# An antibody Fv against the bacterial UPF0235 protein VR67_13490

A histidine in a glycine-flanked loop is the landmark of this site on the bacterial UPF0235 protein VR67_13490, and both chains of the starting Fv touch it. Nearby lie a helix and several arginines. All structures and binding outcomes here come from computation, not measurement.

Target sequence: MLDIREDTGGVTIRVRVQPRASKNQLAGEMDGALKVRLAAPPVDGAANRSCCEFIAGLLGVAKTRVEIVHGHTGRNKTVRVAGITAVEARDRLKY

Starting Fv: VH: EVQLVQSGAEVKKPGSSVKVSCKASGGTFSDFVYSWVRQAPGQGLEWMGAIDLFFDVTNYAQKFQGRVTITADESTSTAYMELSSLRSEDTAVYYCARLYGAGGSLGYWGQGTLVTVSS VL: NFMLTQPHSVSESPGKTVTISCTRSSGSITDEDVQWYQQRPGSAPTTVIYEDDQRPSGVPDRFSGSIDSSSNSASLTISGLKTEDEADYYCQSSDDSLDALVFGGGTKLTVL

Predicted complex (target, then binder):
Amino acid sequence: MLDIREDTGGVTIRVRVQPRASKNQLAGEMDGALKVRLAAPPVDGAANRSCCEFIAGLLGVAKTRVEIVHGHTGRNKTVRVAGITAVEARDRLKY
Amino acid sequence: EVQLVQSGAEVKKPGSSVKVSCKASGGTFSDFVYSWVRQAPGQGLEWMGAIDLFFDVTNYAQKFQGRVTITADESTSTAYMELSSLRSEDTAVYYCARLYGAGGSLGYWGQGTLVTVSS
Amino acid sequence: NFMLTQPHSVSESPGKTVTISCTRSSGSITDEDVQWYQQRPGSAPTTVIYEDDQRPSGVPDRFSGSIDSSSNSASLTISGLKTEDEADYYCQSSDDSLDALVFGGGTKLTVL
Repeated sequence: MLDIREDTGGVTIRVRVQPRASKNQLAGEMDGALKVRLAAPPVDGAANRSCCEFIAGLLGVAKTRVEIVHGHTGRNKTVRVAGITAVEARDRLKY
Repeated sequence: EVQLVQSGAEVKKPGSSVKVSCKASGGTFSDFVYSWVRQAPGQGLEWMGAIDLFFDVTNYAQKFQGRVTITADESTSTAYMELSSLRSEDTAVYYCARLYGAGGSLGYWGQGTLVTVSS
Repeated sequence: NFMLTQPHSVSESPGKTVTISCTRSSGSITDEDVQWYQQRPGSAPTTVIYEDDQRPSGVPDRFSGSIDSSSNSASLTISGLKTEDEADYYCQSSDDSLDALVFGGGTKLTVL
């Protein structure tokens, strides 16, 4: 079961990133975390930015509403999305 | 090509501070996570902290909390590490490094900056 | 949080194969990637393995990385050992709870 925590201004979602995919895509759920496959970033791209941009696209929100709040140095990340409810997030992620 | 060029060696007295610079080239400076790692003579690598410039978040190893400050200047593409209240055991080579990918790899390293703390 | 334990030193003859272990003390070795760095005296570390088993461009294919979840460890294997491989080797991973990087204690490889 995907763990989505709601607060007064948005939601927090745990994400596990899998690199070196052929394209960005959802890869299911593991232990409450959303699995996200990222294509290998170009030299100028950053995985943290790429992860948040992909999630913003999935949720249909502006990129600036998505940020990493924990896990900047590893595959297991905690992502905050402003201005969305847990119900909306589950509907758009289909979990 | 990614390059990290650090400031020169420093000799400091106990109780003073040191600020080491790390000028980055290759790519957009503010897209990345920059980490600081030190190595005392004959010792292993020790992580000090990091800054995620895209999200403007810093995190420090507990050992250095309260003594280390990691900052950056986007206009000069330069990251900084300042260590205060220096002691002789802070004598080390200080490295900056840039993360590569999502998994915590330090893909690019500066040449190192020797800081000697002598009484 | 956890520690990464490496042997203090290993040695082997040129042309042979050496394996350096990196054992994680708590939690799973598979929780985060393992990197391996080579450091020659007086030089900055350089990456020889990232993301468990990937080689950066320019690193010879005689360097390989592997994970053994049953022993909760990672390994760096260097086949066809050359005298230029004599260096210190560090494993490194990430601690999820602290959002911090963790290094192993390092292994001195001597090529006899």

Binder residues carry H: or L: for the heavy or light chain, numbered sequentially along each. Target residues, such as that histidine, H72, have no prefix. Each step mutates the parent sequence, the best design so far.

## Step 1: L:E32->V + L:D99->Y

L:E32 in CDR-L1 hydrogen-bonds to N76 and the R75 backbone, while L:D99 in CDR-L3 bonds to G71, H72 and T73. The mutations severely compromise predicted affinity and are dropped. No reliable pose emerges. Neither replacement can reproduce a carboxylate's hydrogen bonds, which probably explains the loss, though their shares cannot be separated.

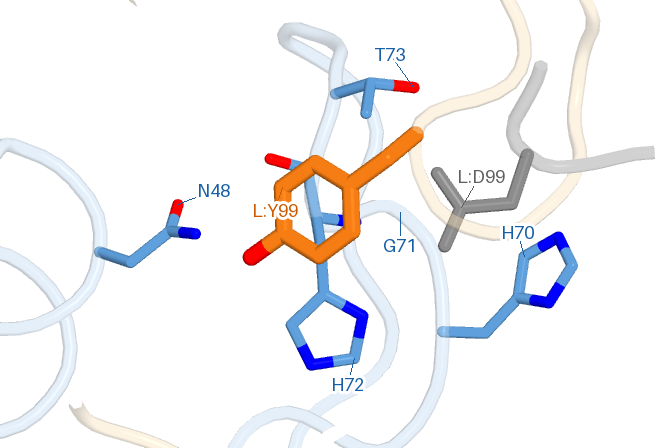
L:D99->Y, laid onto the parent's pose, with the old side chain gray, the new one orange and target residues N48 and H70 to T73 blue. Here and below, any dashes link polar atoms that lie close in one sampled model; the description keeps to bonds found in a majority of the models.

## Step 2: H:D52->N + L:S94->Y

H:D52 in CDR-H2 bonds to N48 and rests against H72; L:S94 in CDR-L3 bonds to the T73 backbone. Given these mutations, the Fv is expected to bind far worse, so the parent sequence stays. Again the complex cannot be placed with confidence. Tyrosine may crowd the loop, or the lost charge may matter.

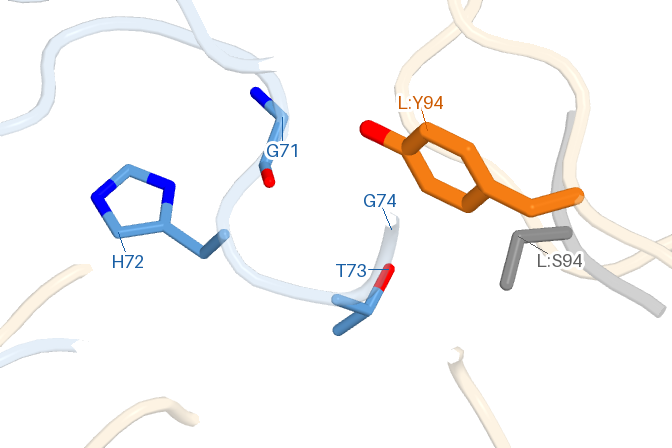
L:S94->Y beside target residues G71 to G74.

## Step 3: H:V33->I + H:L99->D + L:L101->I

H:L99 in CDR-H3 lies against T73, which H:V33 in CDR-H1 and L:L101 in CDR-L3 only graze. This variant is predicted to be far looser than the parent sequence and is set aside.

H:I33 reaches H72 and H:D99 still meets T73, but CDR-H3 trades contacts: it gains bonds to V43, T73 and K77 while H:A102 loses V17 and R75. Burying a charge in place of leucine is my main suspect.

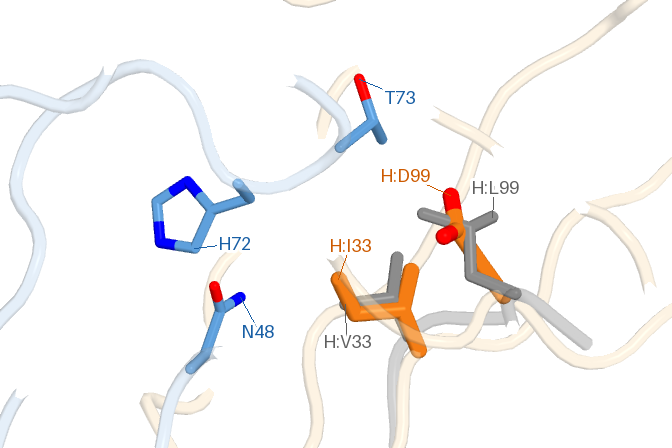
H:V33->I + H:L99->D near target residues N48, H72 and T73.

## Step 4: H:V57->Y + H:A102->F

H:V57 in CDR-H2 touches H72. H:A102 in CDR-H3 touches V17 and pairs with R75 through a main-chain hydrogen bond. What these mutations do to predicted binding is strengthen it, and both carry forward.

H:F102 keeps alanine's contacts and adds P19, L38, P41 and A47, while H:Y57 stays on H72. The phenyl ring appears to fill a hydrophobic pocket that a methyl group leaves largely empty, although the tyrosine may contribute too.

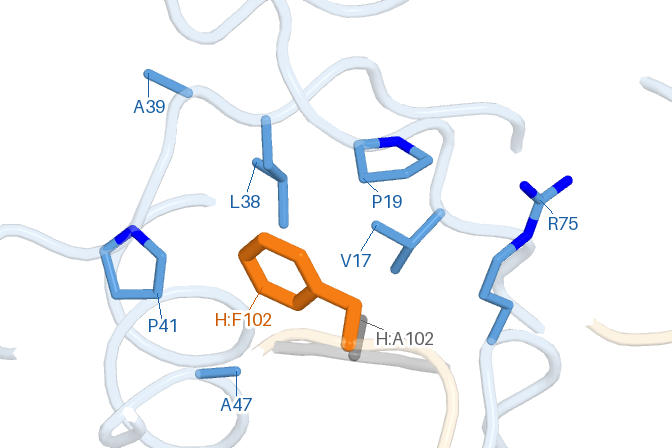
H:A102->F among target residues V17, P19, L38, P41, A47 and R75.

## Step 5: H:V33->I + L:S94->N + L:D96->N

H:V33 skims N48, H72 and T73, L:S94 holds the T73 backbone, and L:D96 in CDR-L3 bonds to H70 and N76. The mutations boost predicted affinity, and all three enter the parent sequence.

H:I33 now presses on H72, L:N94 adds a bond to the T73 side chain, and L:N96 keeps H70 while bonding to the N76 backbone. L:L101 also settles against T73, though L:E32 loses its packing with R75. Together these modest changes seem to fit the loop more closely.

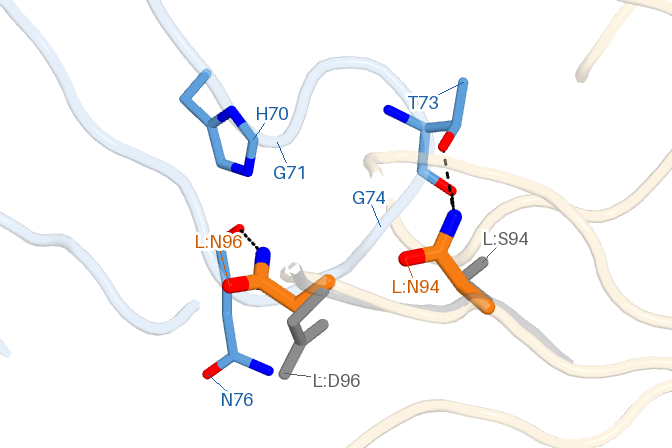
L:S94->N + L:D96->N with target residues H70, G71, T73, G74 and N76.

## Step 6: H:F55->Q + H:Y57->L + L:Q54->E

H:F55 in CDR-H2 covers N48, C52, E67, I68 and H72, and H:Y57 flanks H72. L:Q54 in CDR-L2 bonds to R20. With these mutations the Fv is expected to bind much worse, and none is kept.

H:Q55 loses N48 and C52, H:L57 remains on H72, and L:E54 forms a salt bridge with R20. That bridge plausibly cannot repay the removal of two aromatic rings, one spanning the target's helix and strand.

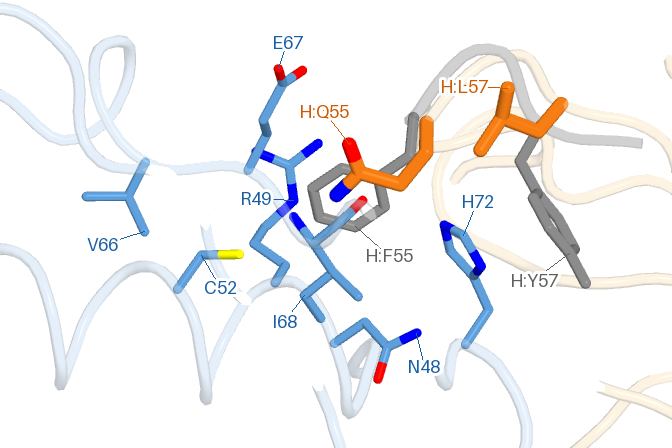
H:F55->Q + H:Y57->L facing target residues N48, C52, E67, I68 and H72.

## Step 7: H:D31->S + L:E32->D + L:E51->P

H:D31 in CDR-H1 forms a salt bridge with R49, as L:E51 in CDR-L2 does with R20. L:E32 reaches the backbone of R75 and N76. This combination is modelled as much looser than the parent sequence, which stands.

Both bridges disappear, although H:S31 hydrogen-bonds to R49. The shorter L:D32 retains the N76 side chain but misses the backbone, and CDR-H3 lets go of P41 and V43. These losses likely add up.

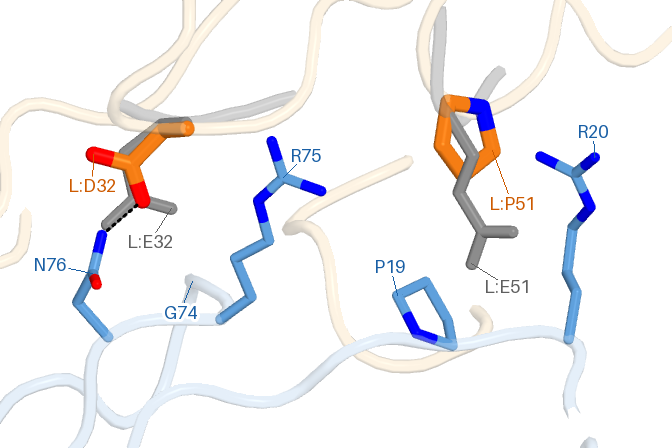
L:E32->D + L:E51->P near target residues P19, R20, G74, R75 and N76.

## Step 8: H:F102->N + L:Q54->V + L:L101->K

H:F102 occupies the hydrophobic pocket, L:Q54 bonds to R20, and L:L101 leans on T73. The effect on modelled binding is to weaken it sharply, so the variant is discarded.

H:N102 touches only V17 and P19 and loses the main-chain bond to R75. L:V54 touches R20 without bonding, while L:K101 bonds to the T73 backbone. A small polar amide in a greasy pocket is a likely cause, though not isolated here.

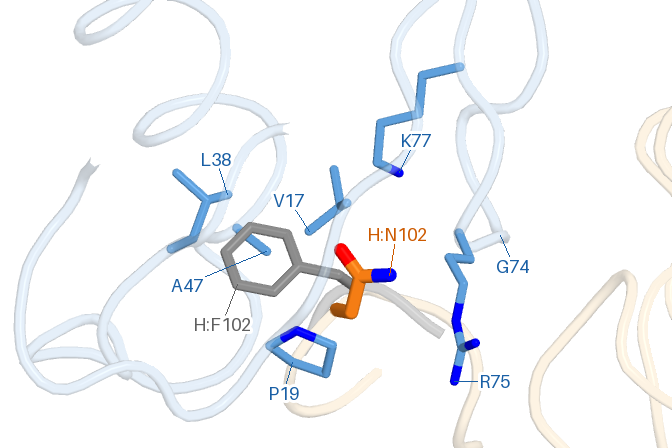
H:F102->N among target residues V17, P19, L38, A47 and R75.

## Step 9: L:D33->E + L:Q54->K

Both positions face arginines: L:D33 in CDR-L1 pairs with R75, and L:Q54 with R20. The mutations compromise predicted affinity and are not retained. L:E33 preserves its salt bridge, but L:K54 leaves R20 and just brushes P19. Repulsion between lysine and arginine is a reasonable reading.

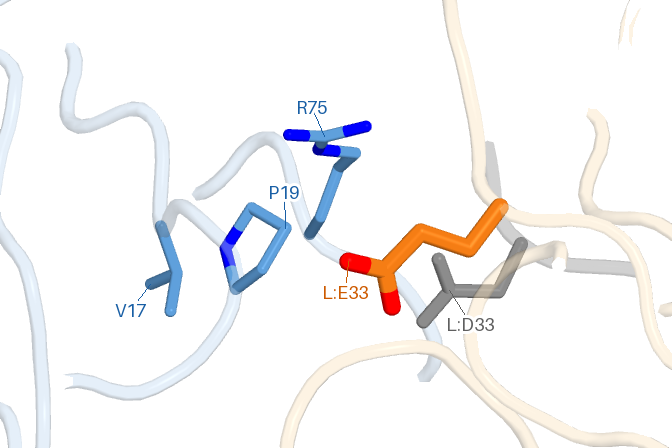
L:D33->E beside target residues V17, P19 and R75.

## Step 10: H:T58->A + L:L101->I

H:T58 in CDR-H2 has no lasting contact with the target, whereas L:L101 touches T73. If the binder is given this pair, it is expected to bind about as before, and the parent sequence stays. H:A58 remains out of contact and L:I101 eases away from T73, suggesting that close packing from this position is dispensable.

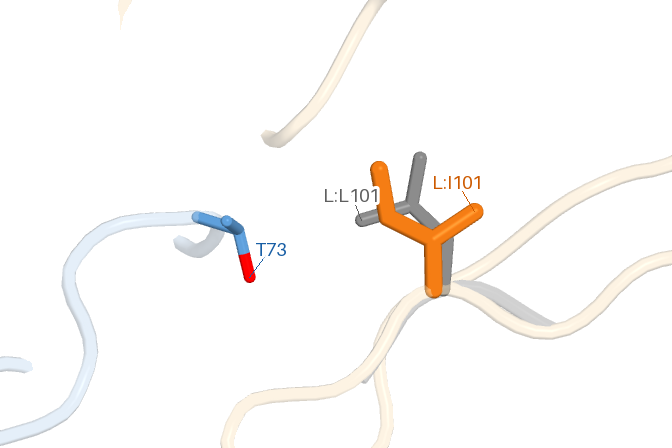
L:L101->I next to target residue T73.

## Step 11: H:Y57->G + L:Q54->K

H:Y57 lies against H72, and L:Q54 bonds to R20. The prediction flags this pair as far looser than the parent sequence; it goes no further.

H:G57 scarcely reaches H72, and L:K54 makes no stable contact. H72 also swaps a hydrogen bond from L:D99 for one from H:D52. The same lysine accompanies a smaller loss in step 9, so removing the ring probably adds its own cost.

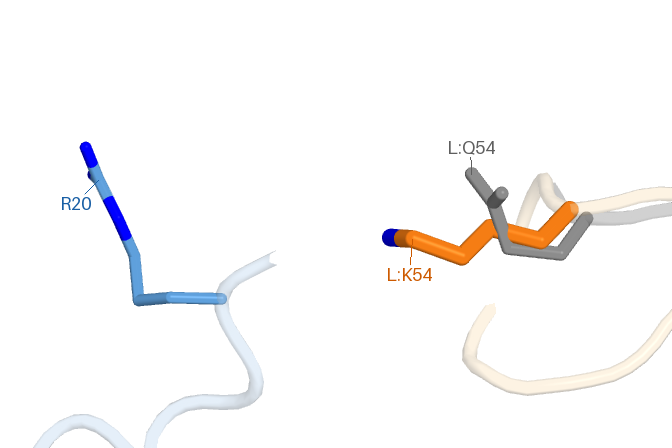
L:Q54->K next to target residue R20.

## Step 12: H:D31->Y + H:Y57->F

H:D31 touches A46 and pairs with R49, while H:Y57 sits on H72. What this pair does to computed binding is leave it essentially as is, and it is not adopted.

H:Y31 lies along R49, H:F57 touches H72 and T73, and H:Y100 loses P41. New packing may offset the lost salt bridge, and the hydroxyl of H:Y57 looks unnecessary.

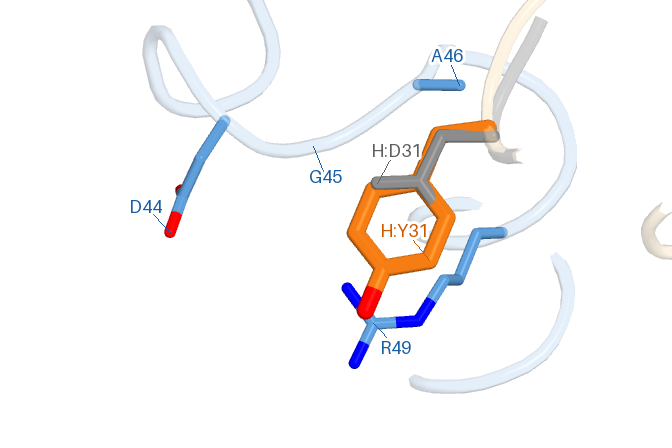
H:D31->Y near target residues D44, G45, A46 and R49.

## Step 13: H:F102->W + H:G104->L + L:Q54->D

In CDR-H3, H:F102 fills the pocket and H:G104 makes a main-chain bond with T73; L:Q54 holds R20. The mutations greatly reduce predicted affinity and are dropped.

Tryptophan reaches farther, to A40, S50 and C51, H:L104 touches T73 and G74, and L:D54 forms a salt bridge with R20. Yet CDR-H3 loses its bonds to the backbone of P41, V43, T73 and R75. The added bulk seems to push it out of register.

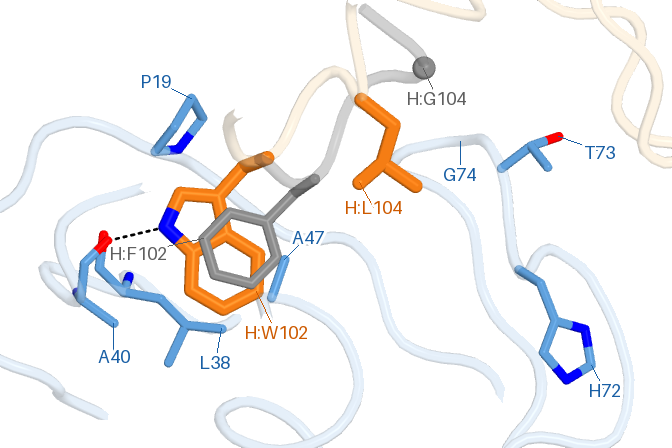
H:F102->W + H:G104->L with target residues P19, L38, A40, A47, T73 and G74.

## Step 14: H:G107->A + L:L101->I

H:G107 in CDR-H3 makes no persistent target contact, and L:L101 rests on T73. Given these mutations, the Fv is predicted to bind better, and it becomes the parent sequence.

The contacts do not explain why: H:A107 stays off the target and L:I101 only grazes T73. Because the isoleucine is part of a neutral pair in step 10, I suspect that alanine helps by stiffening CDR-H3, but it is not tested alone.

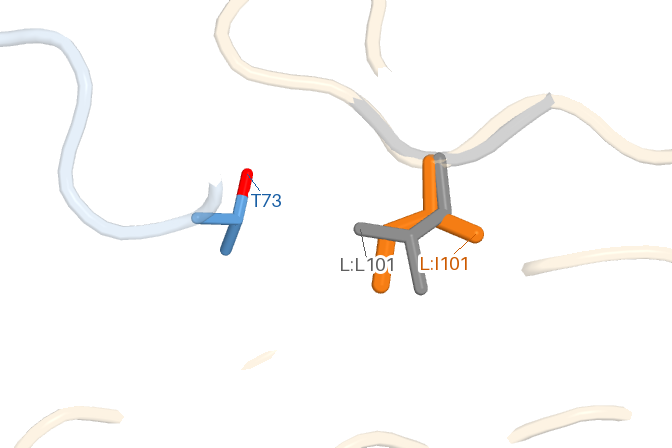
L:L101->I alongside target residue T73.

## Step 15: H:G27->A + L:N96->Y

H:G27 in CDR-H1 brushes D44, and L:N96 bonds to H70 and the N76 backbone. This pair is predicted to be looser than the parent sequence and is left behind.

L:Y96 spreads over H70, G71, N76 and K77 and bonds to T78, but gives up the N76 backbone. H:A27 is out of contact, and heavy-chain packing on A46 and P41 is lost. The ring may gain its contacts at the expense of the fit elsewhere.

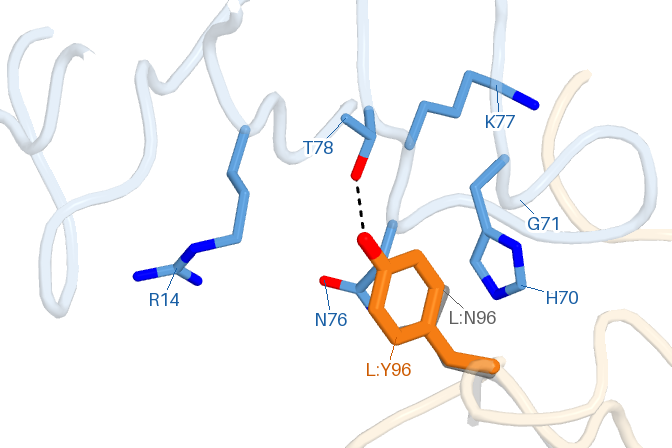
L:N96->Y among target residues H70, G71, N76, K77 and T78.

## The final design and what the target wants

The best design comes from step 14 and carries H:V33->I + H:V57->Y + H:A102->F + H:G107->A + L:S94->N + L:D96->N + L:L101->I. It is predicted to bind far better than the start, with a confidently modelled interface.

Final Fv: VH: EVQLVQSGAEVKKPGSSVKVSCKASGGTFSDFIYSWVRQAPGQGLEWMGAIDLFFDYTNYAQKFQGRVTITADESTSTAYMELSSLRSEDTAVYYCARLYGFGGSLAYWGQGTLVTVSS VL: NFMLTQPHSVSESPGKTVTISCTRSSGSITDEDVQWYQQRPGSAPTTVIYEDDQRPSGVPDRFSGSIDSSSNSASLTISGLKTEDEADYYCQSNDNSLDAIVFGGGTKLTVL

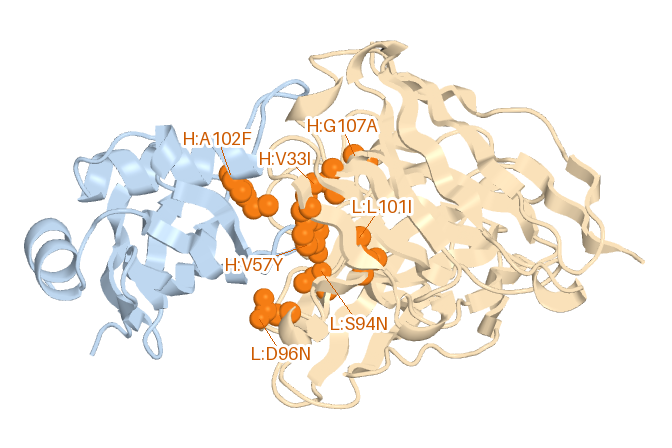
The final complex, with the target pale blue, the binder pale orange and side chains that differ from the start as orange spheres.

Since mutations always come in groups, preferences at single positions are inferences. The predictions favor three aromatic contacts: H:F102 in the pocket of V17, L38, P41 and A47, H:F55 across N48, C52 and I68, and tyrosine or phenylalanine at H:57 against H72. Along the target's H70 to N76 stretch they favor hydrogen bonds from L:E32, L:N94, L:N96 and L:D99, with aliphatic packing from H:I33 and H:L99. Alanine at H:107 may help indirectly.

They also favor keeping the acids L:D33 and L:E51 opposite R75 and R20, whereas the bridge to R49 looks replaceable by aromatic packing. Glutamine is the safest choice at L:54, as every variant that changes it fares worse.

The changes to avoid, by these predictions, are polar residues at the hydrophobic contacts, positive charge beside R20, and bulk that costs hydrogen bonds to the target's backbone, particularly around H:F102 and H:G104.